Fitting an antibody to a charged surface of ribosomal protein uL18

A surface rich in lysine and glutamate is a difficult thing to grip. Its charged groups are comfortable in water, and a binder must compensate for each one it buries. This site on the bacterial large ribosomal subunit protein uL18 poses that problem across a loop and neighbouring helices.

The target sequence is: MSTRLIKKNRSKKKLDYDQHVVVVYRSNKNIVAQLIEPKTKKTLATANSYQEKGTKIERSTKVGLKMADIIKKKKITKVLFDRNGYLYHGRVKALAESIRENNVNI

The binder is an antibody Fv, which starts as: VH: EVKLQESGGGLVQPGGSLKLSCATSGFDFDDYDMYWVRQTPEKRLEWVAYIDEDGDQTYYPDTVKGRFTISRDNAKNTLYLQMSRLKSEDTAMYYCARTYYLGSLDYWGQGTTVTVSS VL: DIVLTQSPSSLSASLGDTITITCHASQNVYYLLSWYQQKPGNIPKLLIYKASTLHTGVPSRFSGSGSGTGFTLTISSLQPEDIATYYCQQTYDTTDTFGGGTKLEIK

Computed backbone of the complex, before any changes:
């Protein structure tokens, strides 16, 4: 990869993470949301569906509630939602809508 | 019509065992998570077991964990509660209940009474 | 465990009155609170879920409000069939808990 392409790719990646980001990871049984700090790209917090009661959709709603609570306690007012390549439906949508419904700007 | 009917309650000595059953009809049982909830003689409601729709996940409060086992047979539309090492504090009316949204319980059975007494 | 404290533990009211019952959670449960009615000799019946949404078939004289730690069930135009014990339930935590109940009598 040429030096120009590497610099362009790094610039694009930097712009994608200039704000706090909630990144989603989905498996067959579970869903995980991670709150990522701008610039350092450090994981600040994780919320997951392990040991939650409910359907897969309902557990995803609870993950969104947990993540929204963490974001508000850290005094963060706006985050980007990173679908991590998943389609915006089902469990991913339920998680994101739950964050929005709990007064977090995404 | 949604129906839930518990059975298997009775009088048992401390340390004994009972297995409760909950026969269901009028809905697609394998689409629903299920609860067992008990009501004490003092009329307090206590959740005692949860099972998801395919039986992969079960949860219990500490008061019964290790002594109670929830299970289901989706082919028979039946929910079970195996109770072991029973204590006097387990005396209650036991209900099975169907989940609706996020743990709310829209249909309850008629209950079966468990009395633990010497 | 999240403790739900209901107030009052009992009350008497007249037909046609409006009454309120409160449920206080020891921790934030967001909107994950439900209300149940148990008439004497009967099984519990779901009235309200998600704090304020009436379950199908529940009369509109019942209403719920609140979020976080403070919740209210309101019953207006009391009828004879409203004689019951009312329970709140939180489902935010993996360990579900119920309030201690509020017994309503009508004079």
């Amino acid at each position: 990869m040429s030096t120009r392409l590497i610099k362009k790719n790094r610039s694009k990646k930097k712009l994608d993470y200039d704000q706090h980001v909630v990144v989603v990871y989905r498996s067959n049984k579970n869903i995980v949301a991670q709150l990522i700090e701008p610039k350092t790209k450090k994981t600040l917090a994780t919320a997951n569906s392990y040991q939650e009661k409910g359907t897969k959709i309902e557990r995803s709603t609870k993950v969104g509630l947990k993540m929204a609570d963490i974001i508000k306690k850290k005094k963060i007012t706006k985050v980007l939602f990173d679908r991590n390549g998943y389609l915006y439906h089902g469990r991913v949508k339920a998680l994101a809508e739950s964050i929005r419904e709990n007064n977090v700007n995404i | 019509e949604v129906k839930l009917q518990e059975s298997g309650g009775g009088l048992v000595q401390p340390g004994g065992s009972l297995k409760l059953s909950c026969a269901t009809s009028g809905f697609d049982f394998d689409d629903y998570d299920m609860y067992w909830v008990r009501q004490t003689p003092e009329k307090r409601l206590e959740w005692v077991a949860y099972i998801d729709e395919d039986g992969d996940q079960t949860y219990y409060p500490d008061t019964v964990k290790g002594r109670f086992t929830i299970s289901r047979d989706n082919a028979k539309n039946t929910l079970y509660l195996q109770m072991s090492r029973l204590k006097s504090e387990d005396t209650a009316m036991y209900y099975c209940a169907r989940t609706y949204y996020l743990g709310s319980l829209d249909y309850w059975g008629q209950g079966t009474t468990v009395t633990v007494s010497s | 465990d999240i403790v739900l404290t209901q107030s009052p533990s009992s009350l008497s009211a007249s037909l046609g009155d409006t009454i309120t019952i409160t449920c206080h959670a020891s921790q934030n449960v967001y909107y994950l609170l439900s209300w149940y009615q148990q008439k004497p000799g009967n099984i519990p019946k779901l009235l309200i879920y998600k704090a304020s949404t009436l379950h199908t078939g529940v009369p509109s004289r019942f209403s719920g409000s609140g979020s976080g730690t403070g919740f209210t069930l309101t019953i207006s135009s009391l009828q004879p069939e409203d004689i019951a014990t009312y329970y709140c339930q939180q489902t935010y935590d993996t360990t579900d808990t119920f309030g201690g109940g509020t017994k309503l009598e009508i004079k």

Binder residues are marked HC for the heavy chain or LC for the light chain, and are numbered sequentially along each. Every structure and every change in binding described here comes from computation, with no measurement to confirm it. Each step mutates the template, meaning the best design so far.

Step 1 changes HC Gln57 to Asn in CDR-H2, where the glutamine only grazes target Glu52 and Arg59. The mutation is predicted to have little effect on binding, and the template stays. The shorter amide finds no steady partner, but there was probably little to lose. A hydrogen bond from HC Tyr35 to target Lys53 also disappears.

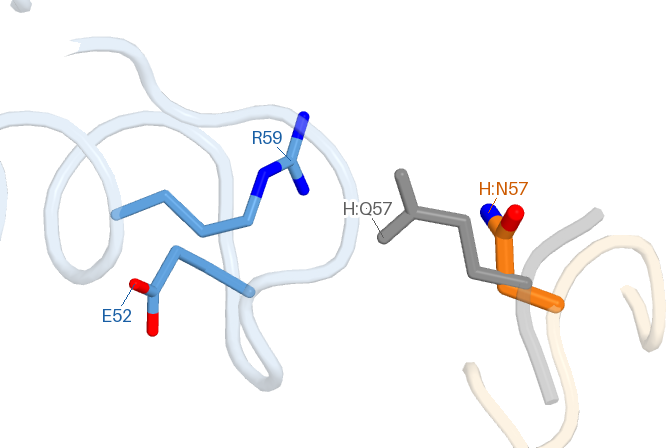
HC Gln57 to Asn beside target Glu52 and Arg59, with the old side chain gray, the new one orange and target residues blue. Only one of the repeated predictions is pictured each time, with dashes for its possible hydrogen bonds; the discussion ignores those that don't recur across predictions.

Step 2 takes the same loosely engaged residue, HC Gln57, to Arg. For modelled binding this is inconsequential, so it is not kept. The arginine hydrogen-bonds to the backbone of target Glu52 and lies against target Arg59, where repulsion between like charges may cancel the gain. HC Tyr59 also picks up a hydrogen bond to the backbone of target Tyr50.

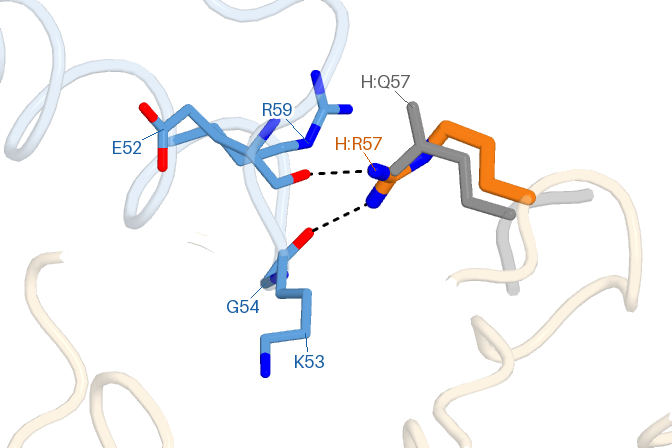
HC Gln57 to Arg, with target Glu52, Lys53, Gly54 and Arg59.

Step 3 changes HC Tyr35 to Met in CDR-H1. The tyrosine rests against target Lys53 and hydrogen-bonds to it. Relative to the template, the predicted interaction is weaker, and tyrosine stays. Methionine keeps the packing but loses the hydrogen bond. Since that bond vanishes harmlessly in step 1, the ring's shape may matter as well.

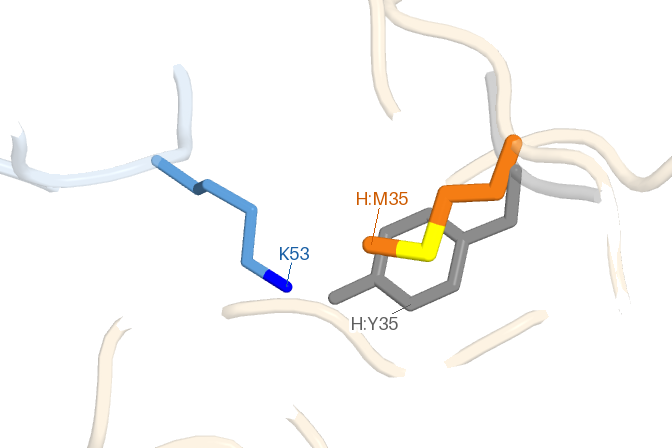
HC Tyr35 to Met, with target Lys53.

Step 4 combines LC Tyr30 to Ile in CDR-L1 with LC Asp96 to Ser in CDR-L3. The tyrosine touches target Leu65 and Asp69, hydrogen-bonding to the latter, while the aspartate forms a salt bridge with target Lys53. The computed consequence is greatly weakened binding, and the pair is dropped. No reliable bound arrangement emerges. Losing the salt bridge is a plausible cause, but the mutations cannot be separated here.

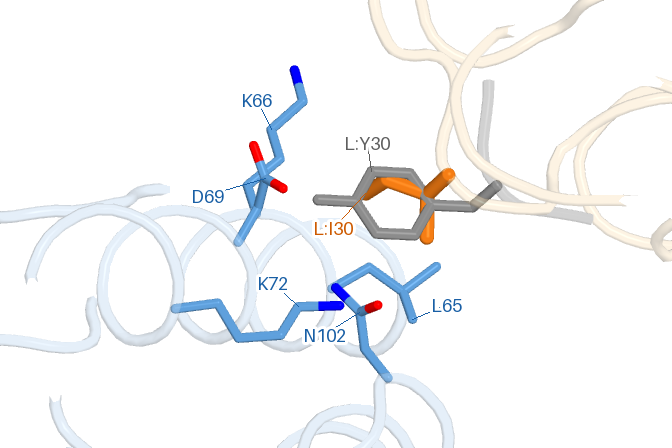
LC Tyr30 to Ile, with target residues including Leu65, Asp69 and Asn102.

Step 5 pairs LC Thr94 to Glu with LC Asp96 to Thr. Threonine 94 hydrogen-bonds to the backbone of target Gln51 and, through its own backbone, to Lys53, the aspartate's partner. Together the mutations are predicted to weaken binding severely, and neither is kept. The complex is too uncertain to read, but the result suggests that an acid at LC 94 cannot simply replace the one at LC 96.

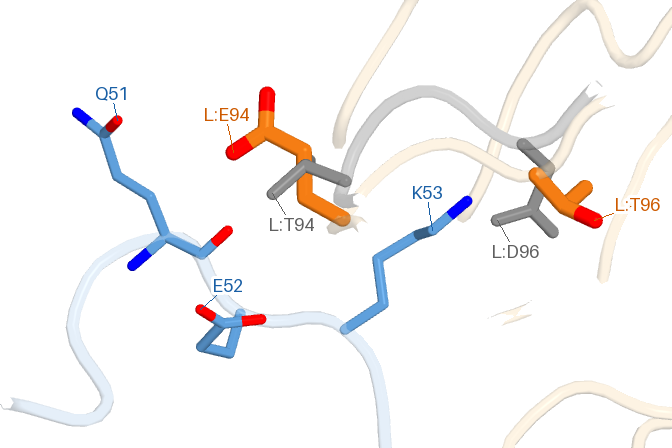
LC Thr94 to Glu and LC Asp96 to Thr, laid onto the template's pose, with target Gln51, Glu52 and Lys53.

Step 6 changes HC Tyr50 to Phe in CDR-H2 and HC Tyr100 to Leu in CDR-H3. The former tyrosine lies against target Lys53 and hydrogen-bonds to the Gly54 backbone, while the latter only brushes target Glu58. For predicted binding the pair is very harmful, and it is discarded. The binder can no longer be placed with confidence. Phenylalanine lacks the hydroxyl needed to bond to Gly54, which may explain this, though the leucine could contribute.

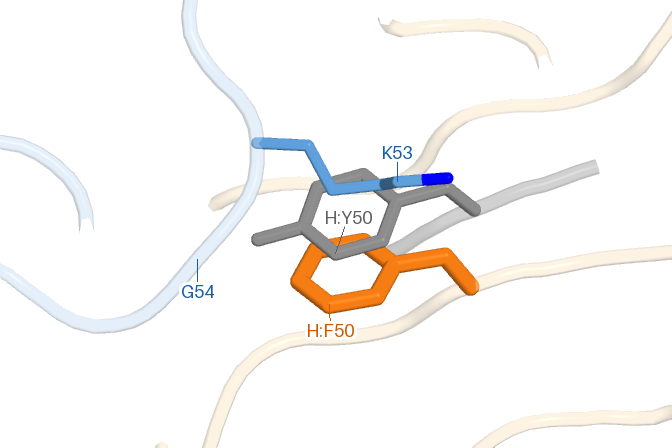
HC Tyr50 to Phe, with target Lys53 and Gly54.

Step 7 changes HC Tyr101 to Leu, at a CDR-H3 position that just reaches target Glu58. The modelled interaction is weaker than the template's, so tyrosine stays. Leucine makes similarly faint contact, but HC Tyr35 loses its hydrogen bond to target Lys53 and HC Leu102 leaves target Lys62, while the light chain gains contacts. The cost may be indirect, since the local contacts do not explain it.

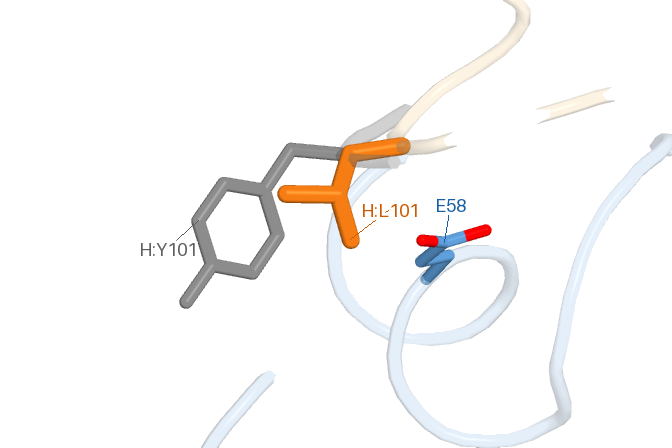
HC Tyr101 to Leu, with target Glu58.

Step 8 combines HC Tyr59 to Phe in CDR-H2 with LC Tyr92 to Trp in CDR-L3. HC Tyr59 rests on target Gln51 and Lys53, and LC Tyr92 skims target Glu52, Lys62 and Lys66. The predicted consequence is strengthened binding, and both mutations enter the template. Phenylalanine keeps the old packing, while tryptophan settles onto target Lys62, Leu65 and Lys66, and LC Leu32 loses contact with Leu65. Lysine has a long hydrocarbon stem, so a broad ring can find nonpolar surface even on a charged helix. That is a likely source of the gain, although neither mutation is tested alone.

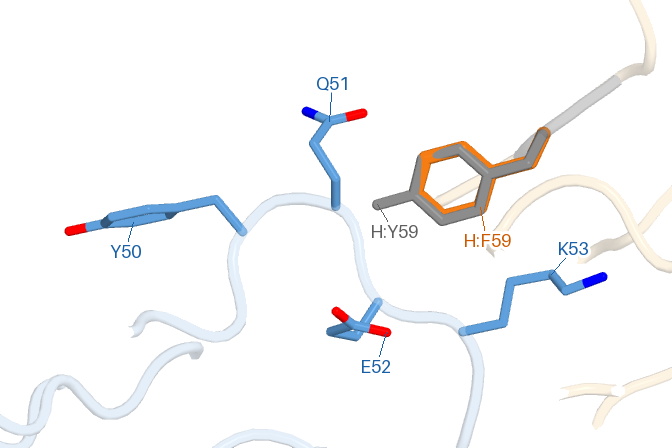
HC Tyr59 to Phe, with target Tyr50, Gln51, Glu52 and Lys53.

Step 9 changes HC Tyr101 to Asn. In the new template this tyrosine leans on target Glu58. The mutation has essentially no effect on computed binding and is not adopted. Asparagine hardly reaches the glutamate, so the ring seems dispensable here. Leucine's earlier cost may reflect its own shape or the different template.

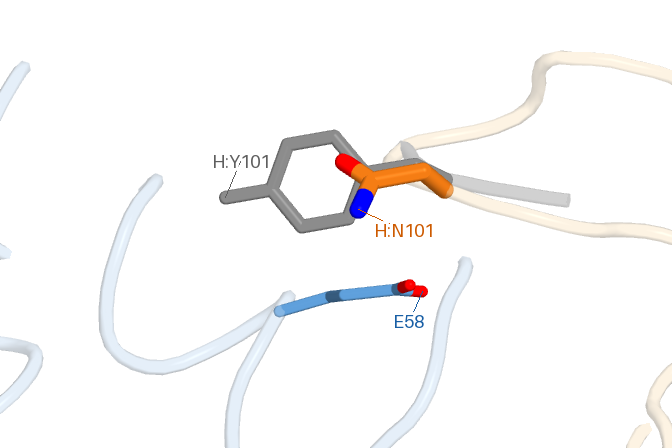
HC Tyr101 to Asn, with target Glu58.

Step 10 returns to HC Gln57 to Arg, with the glutamine now hydrogen-bonded to the backbone of target Tyr50. For predicted binding the mutation is beneficial, and it joins the template. Arginine bonds to the backbones of both target Tyr50 and Glu52, and lies along Arg59 despite their like charges. In step 2, HC Tyr59 held that Tyr50 backbone, so removing its hydroxyl may have freed the site. A mutation's value can depend on its neighbours.

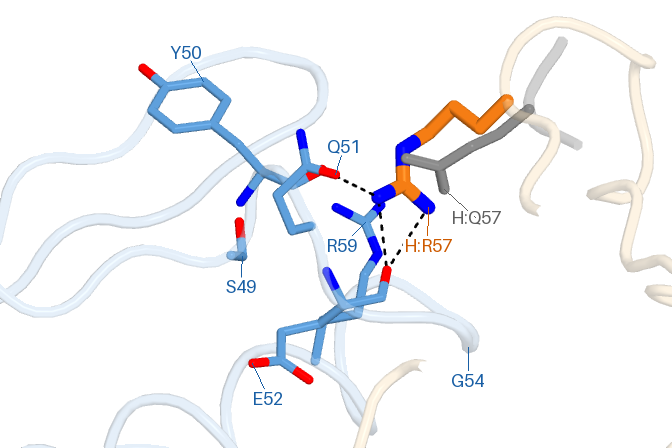
HC Gln57 to Arg, with target residues including Tyr50, Glu52 and Arg59.

Step 11 changes HC Asp54 to Glu in CDR-H2, where the aspartate forms a salt bridge with target Lys29. The modelled interaction is neither clearly stronger nor weaker, and the template stands. The longer acid makes no lasting contact, which suggests that this salt bridge contributes little.

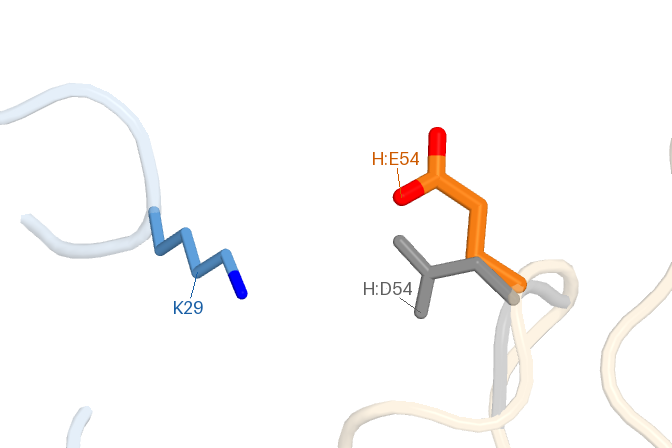
HC Asp54 to Glu, with target Lys29.

Step 12 changes HC Arg57 to Tyr, replacing the side chain that holds the target backbone at Tyr50 and Glu52 and touches Arg59. The expected consequence is weakened binding, so arginine stays. Tyrosine instead meets target Lys29 and hydrogen-bonds to Asn30. These contacts apparently do not repay the loss of the backbone bonds, which suit arginine's long reach and multiple donors.

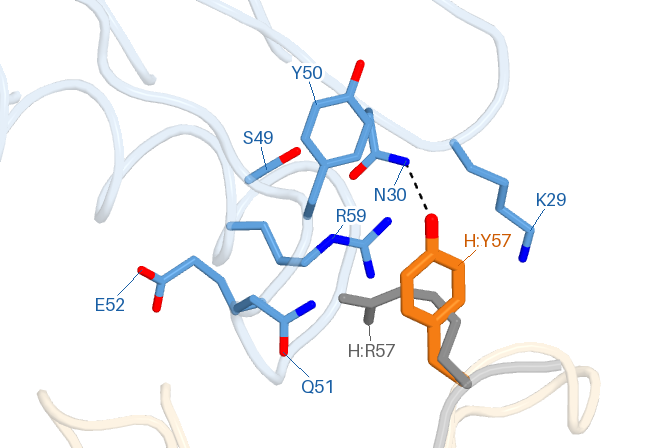
HC Arg57 to Tyr, with target residues including Lys29, Asn30, Tyr50, Glu52 and Arg59.

Step 13 changes HC Tyr100 to Lys, where the tyrosine makes only glancing contact with target Glu58. The mutation is predicted to leave binding about the same and is set aside. Lysine also barely reaches the glutamate and forms no salt bridge with it. Tolerance here points toward HC Tyr50 to Phe as the trouble in step 6, without proving it.

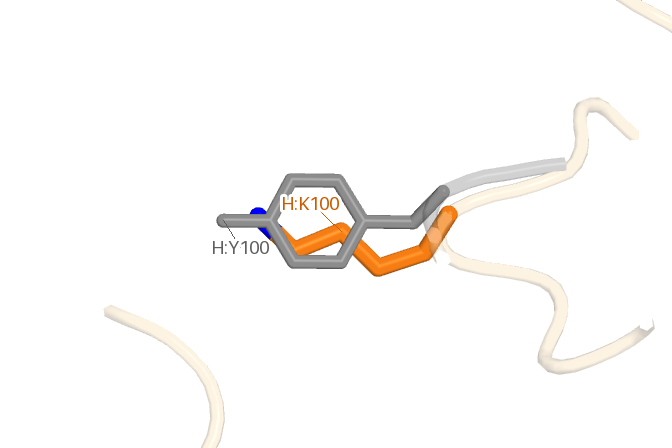
HC Tyr100 to Lys, with no target residue near enough to be drawn.

Step 14 changes HC Asp52 to Gly, removing another CDR-H2 acid that pairs with target Lys29. For computed binding this is inconsequential, and the template is unchanged. Glycine has no stable contact with the target. As in step 11, pairing with Lys29 looks optional, perhaps because water or nearby acids can substitute.

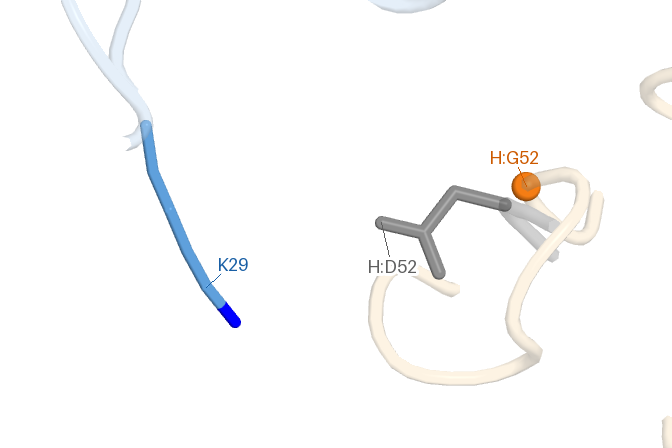
HC Asp52 to Gly, with target Lys29.

Step 15 changes LC Asp96 to Tyr, replacing the salt-bridge partner of target Lys53. Relative to the template, the predicted interaction is far weaker, and aspartate stays. There is no trustworthy complex to inspect. Tyrosine's bulk may play a part, but lost charge is the feature it shares with the serine and threonine of steps 4 and 5. Unlike Lys29, this lysine appears to need its acid.

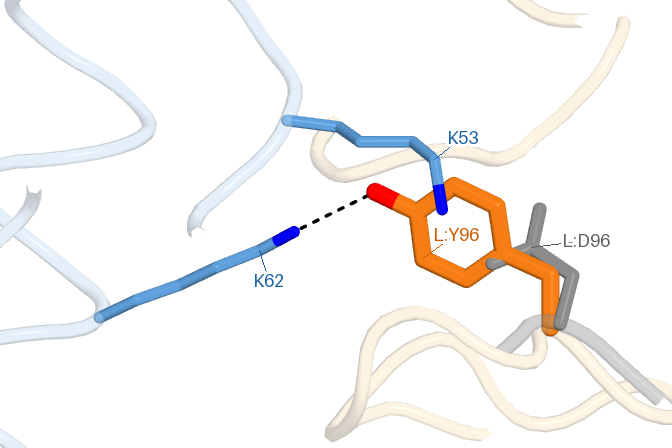
LC Asp96 to Tyr, with target Lys53 and Lys62.

Step 16 changes HC Tyr50 to Leu, where the tyrosine flanks target Lys53 and bonds to the Gly54 backbone. The modelled consequence is much weaker binding, and the mutation is rejected. Leucine still touches Lys53, but the Gly54 bond is gone, as is the bond from HC Tyr35 to the lysine. Together with step 6, this suggests that nonpolar packing is insufficient and that a well-placed hydroxyl matters.

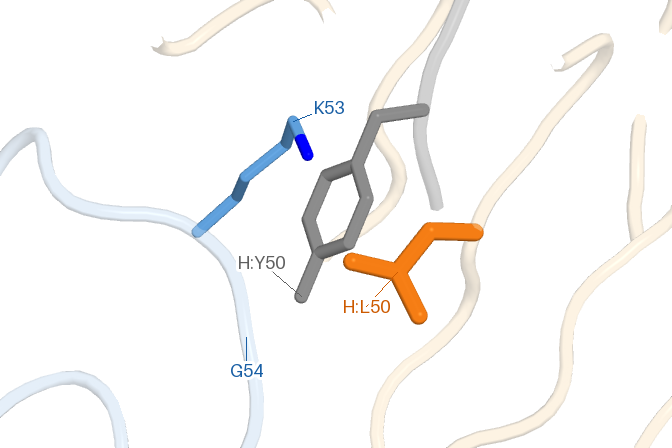
HC Tyr50 to Leu, with target Lys53 and Gly54.

Step 17 changes LC Tyr30 to Ser. The tyrosine now covers target Leu65, Asp69 and Asn102, with a hydrogen bond to Asp69. The mutation is predicted to improve binding and is carried forward. Serine hydrogen-bonds to Asn102, while LC Asn28 takes over Asp69 and LC Tyr31 bonds to target Glu101. Some contacts elsewhere lapse, including the backbone bond from HC Leu102 to target Glu58. The smaller residue probably lets CDR-L1 settle so that its neighbours can engage.

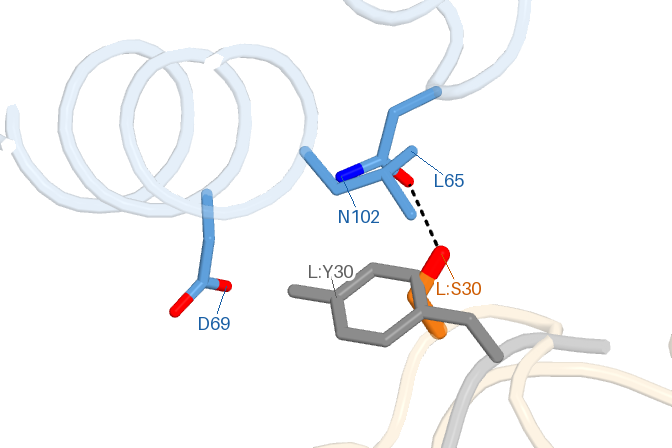
LC Tyr30 to Ser, with target Leu65, Asp69 and Asn102.

The best design overall carries HC Gln57 to Arg, HC Tyr59 to Phe, LC Tyr30 to Ser and LC Tyr92 to Trp. It is predicted to bind far better than the start, with a confidently modelled interface.

Its sequence is: VH: EVKLQESGGGLVQPGGSLKLSCATSGFDFDDYDMYWVRQTPEKRLEWVAYIDEDGDRTFYPDTVKGRFTISRDNAKNTLYLQMSRLKSEDTAMYYCARTYYLGSLDYWGQGTTVTVSS VL: DIVLTQSPSSLSASLGDTITITCHASQNVSYLLSWYQQKPGNIPKLLIYKASTLHTGVPSRFSGSGSGTGFTLTISSLQPEDIATYYCQQTWDTTDTFGGGTKLEIK

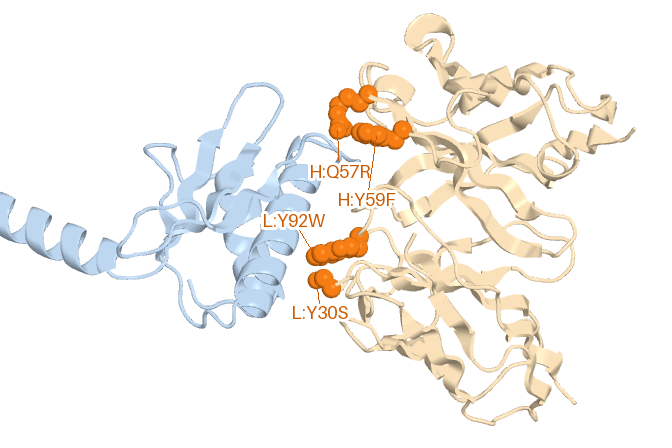
The whole final complex, with the target pale blue, the binder pale orange and side chains that differ from the start as orange spheres.

Above all, the predictions favor enclosing target Lys53 with an aspartate at LC 96 and tyrosines at HC 35 and HC 50, with an aromatic ring at HC 59 alongside. They also favor hydrogen bonds to the surrounding loop backbone, supplied by HC Tyr50, LC Thr94 and, once the step 8 pair is present, HC Arg57.

On the helices, the favored design sets HC Leu102, LC Leu32 and the broad ring of LC Trp92 against target Leu65 and the stems of nearby charged residues. A small polar residue suits LC 30, with its neighbours reaching target Asp69 and Glu101. Individual salt bridges to target Lys29 appear to matter little. The predictions argue against removing the charge at LC 96, putting nonpolar side chains at HC 35 or HC 50, exchanging HC Arg57 for tyrosine, or placing leucine at HC 101.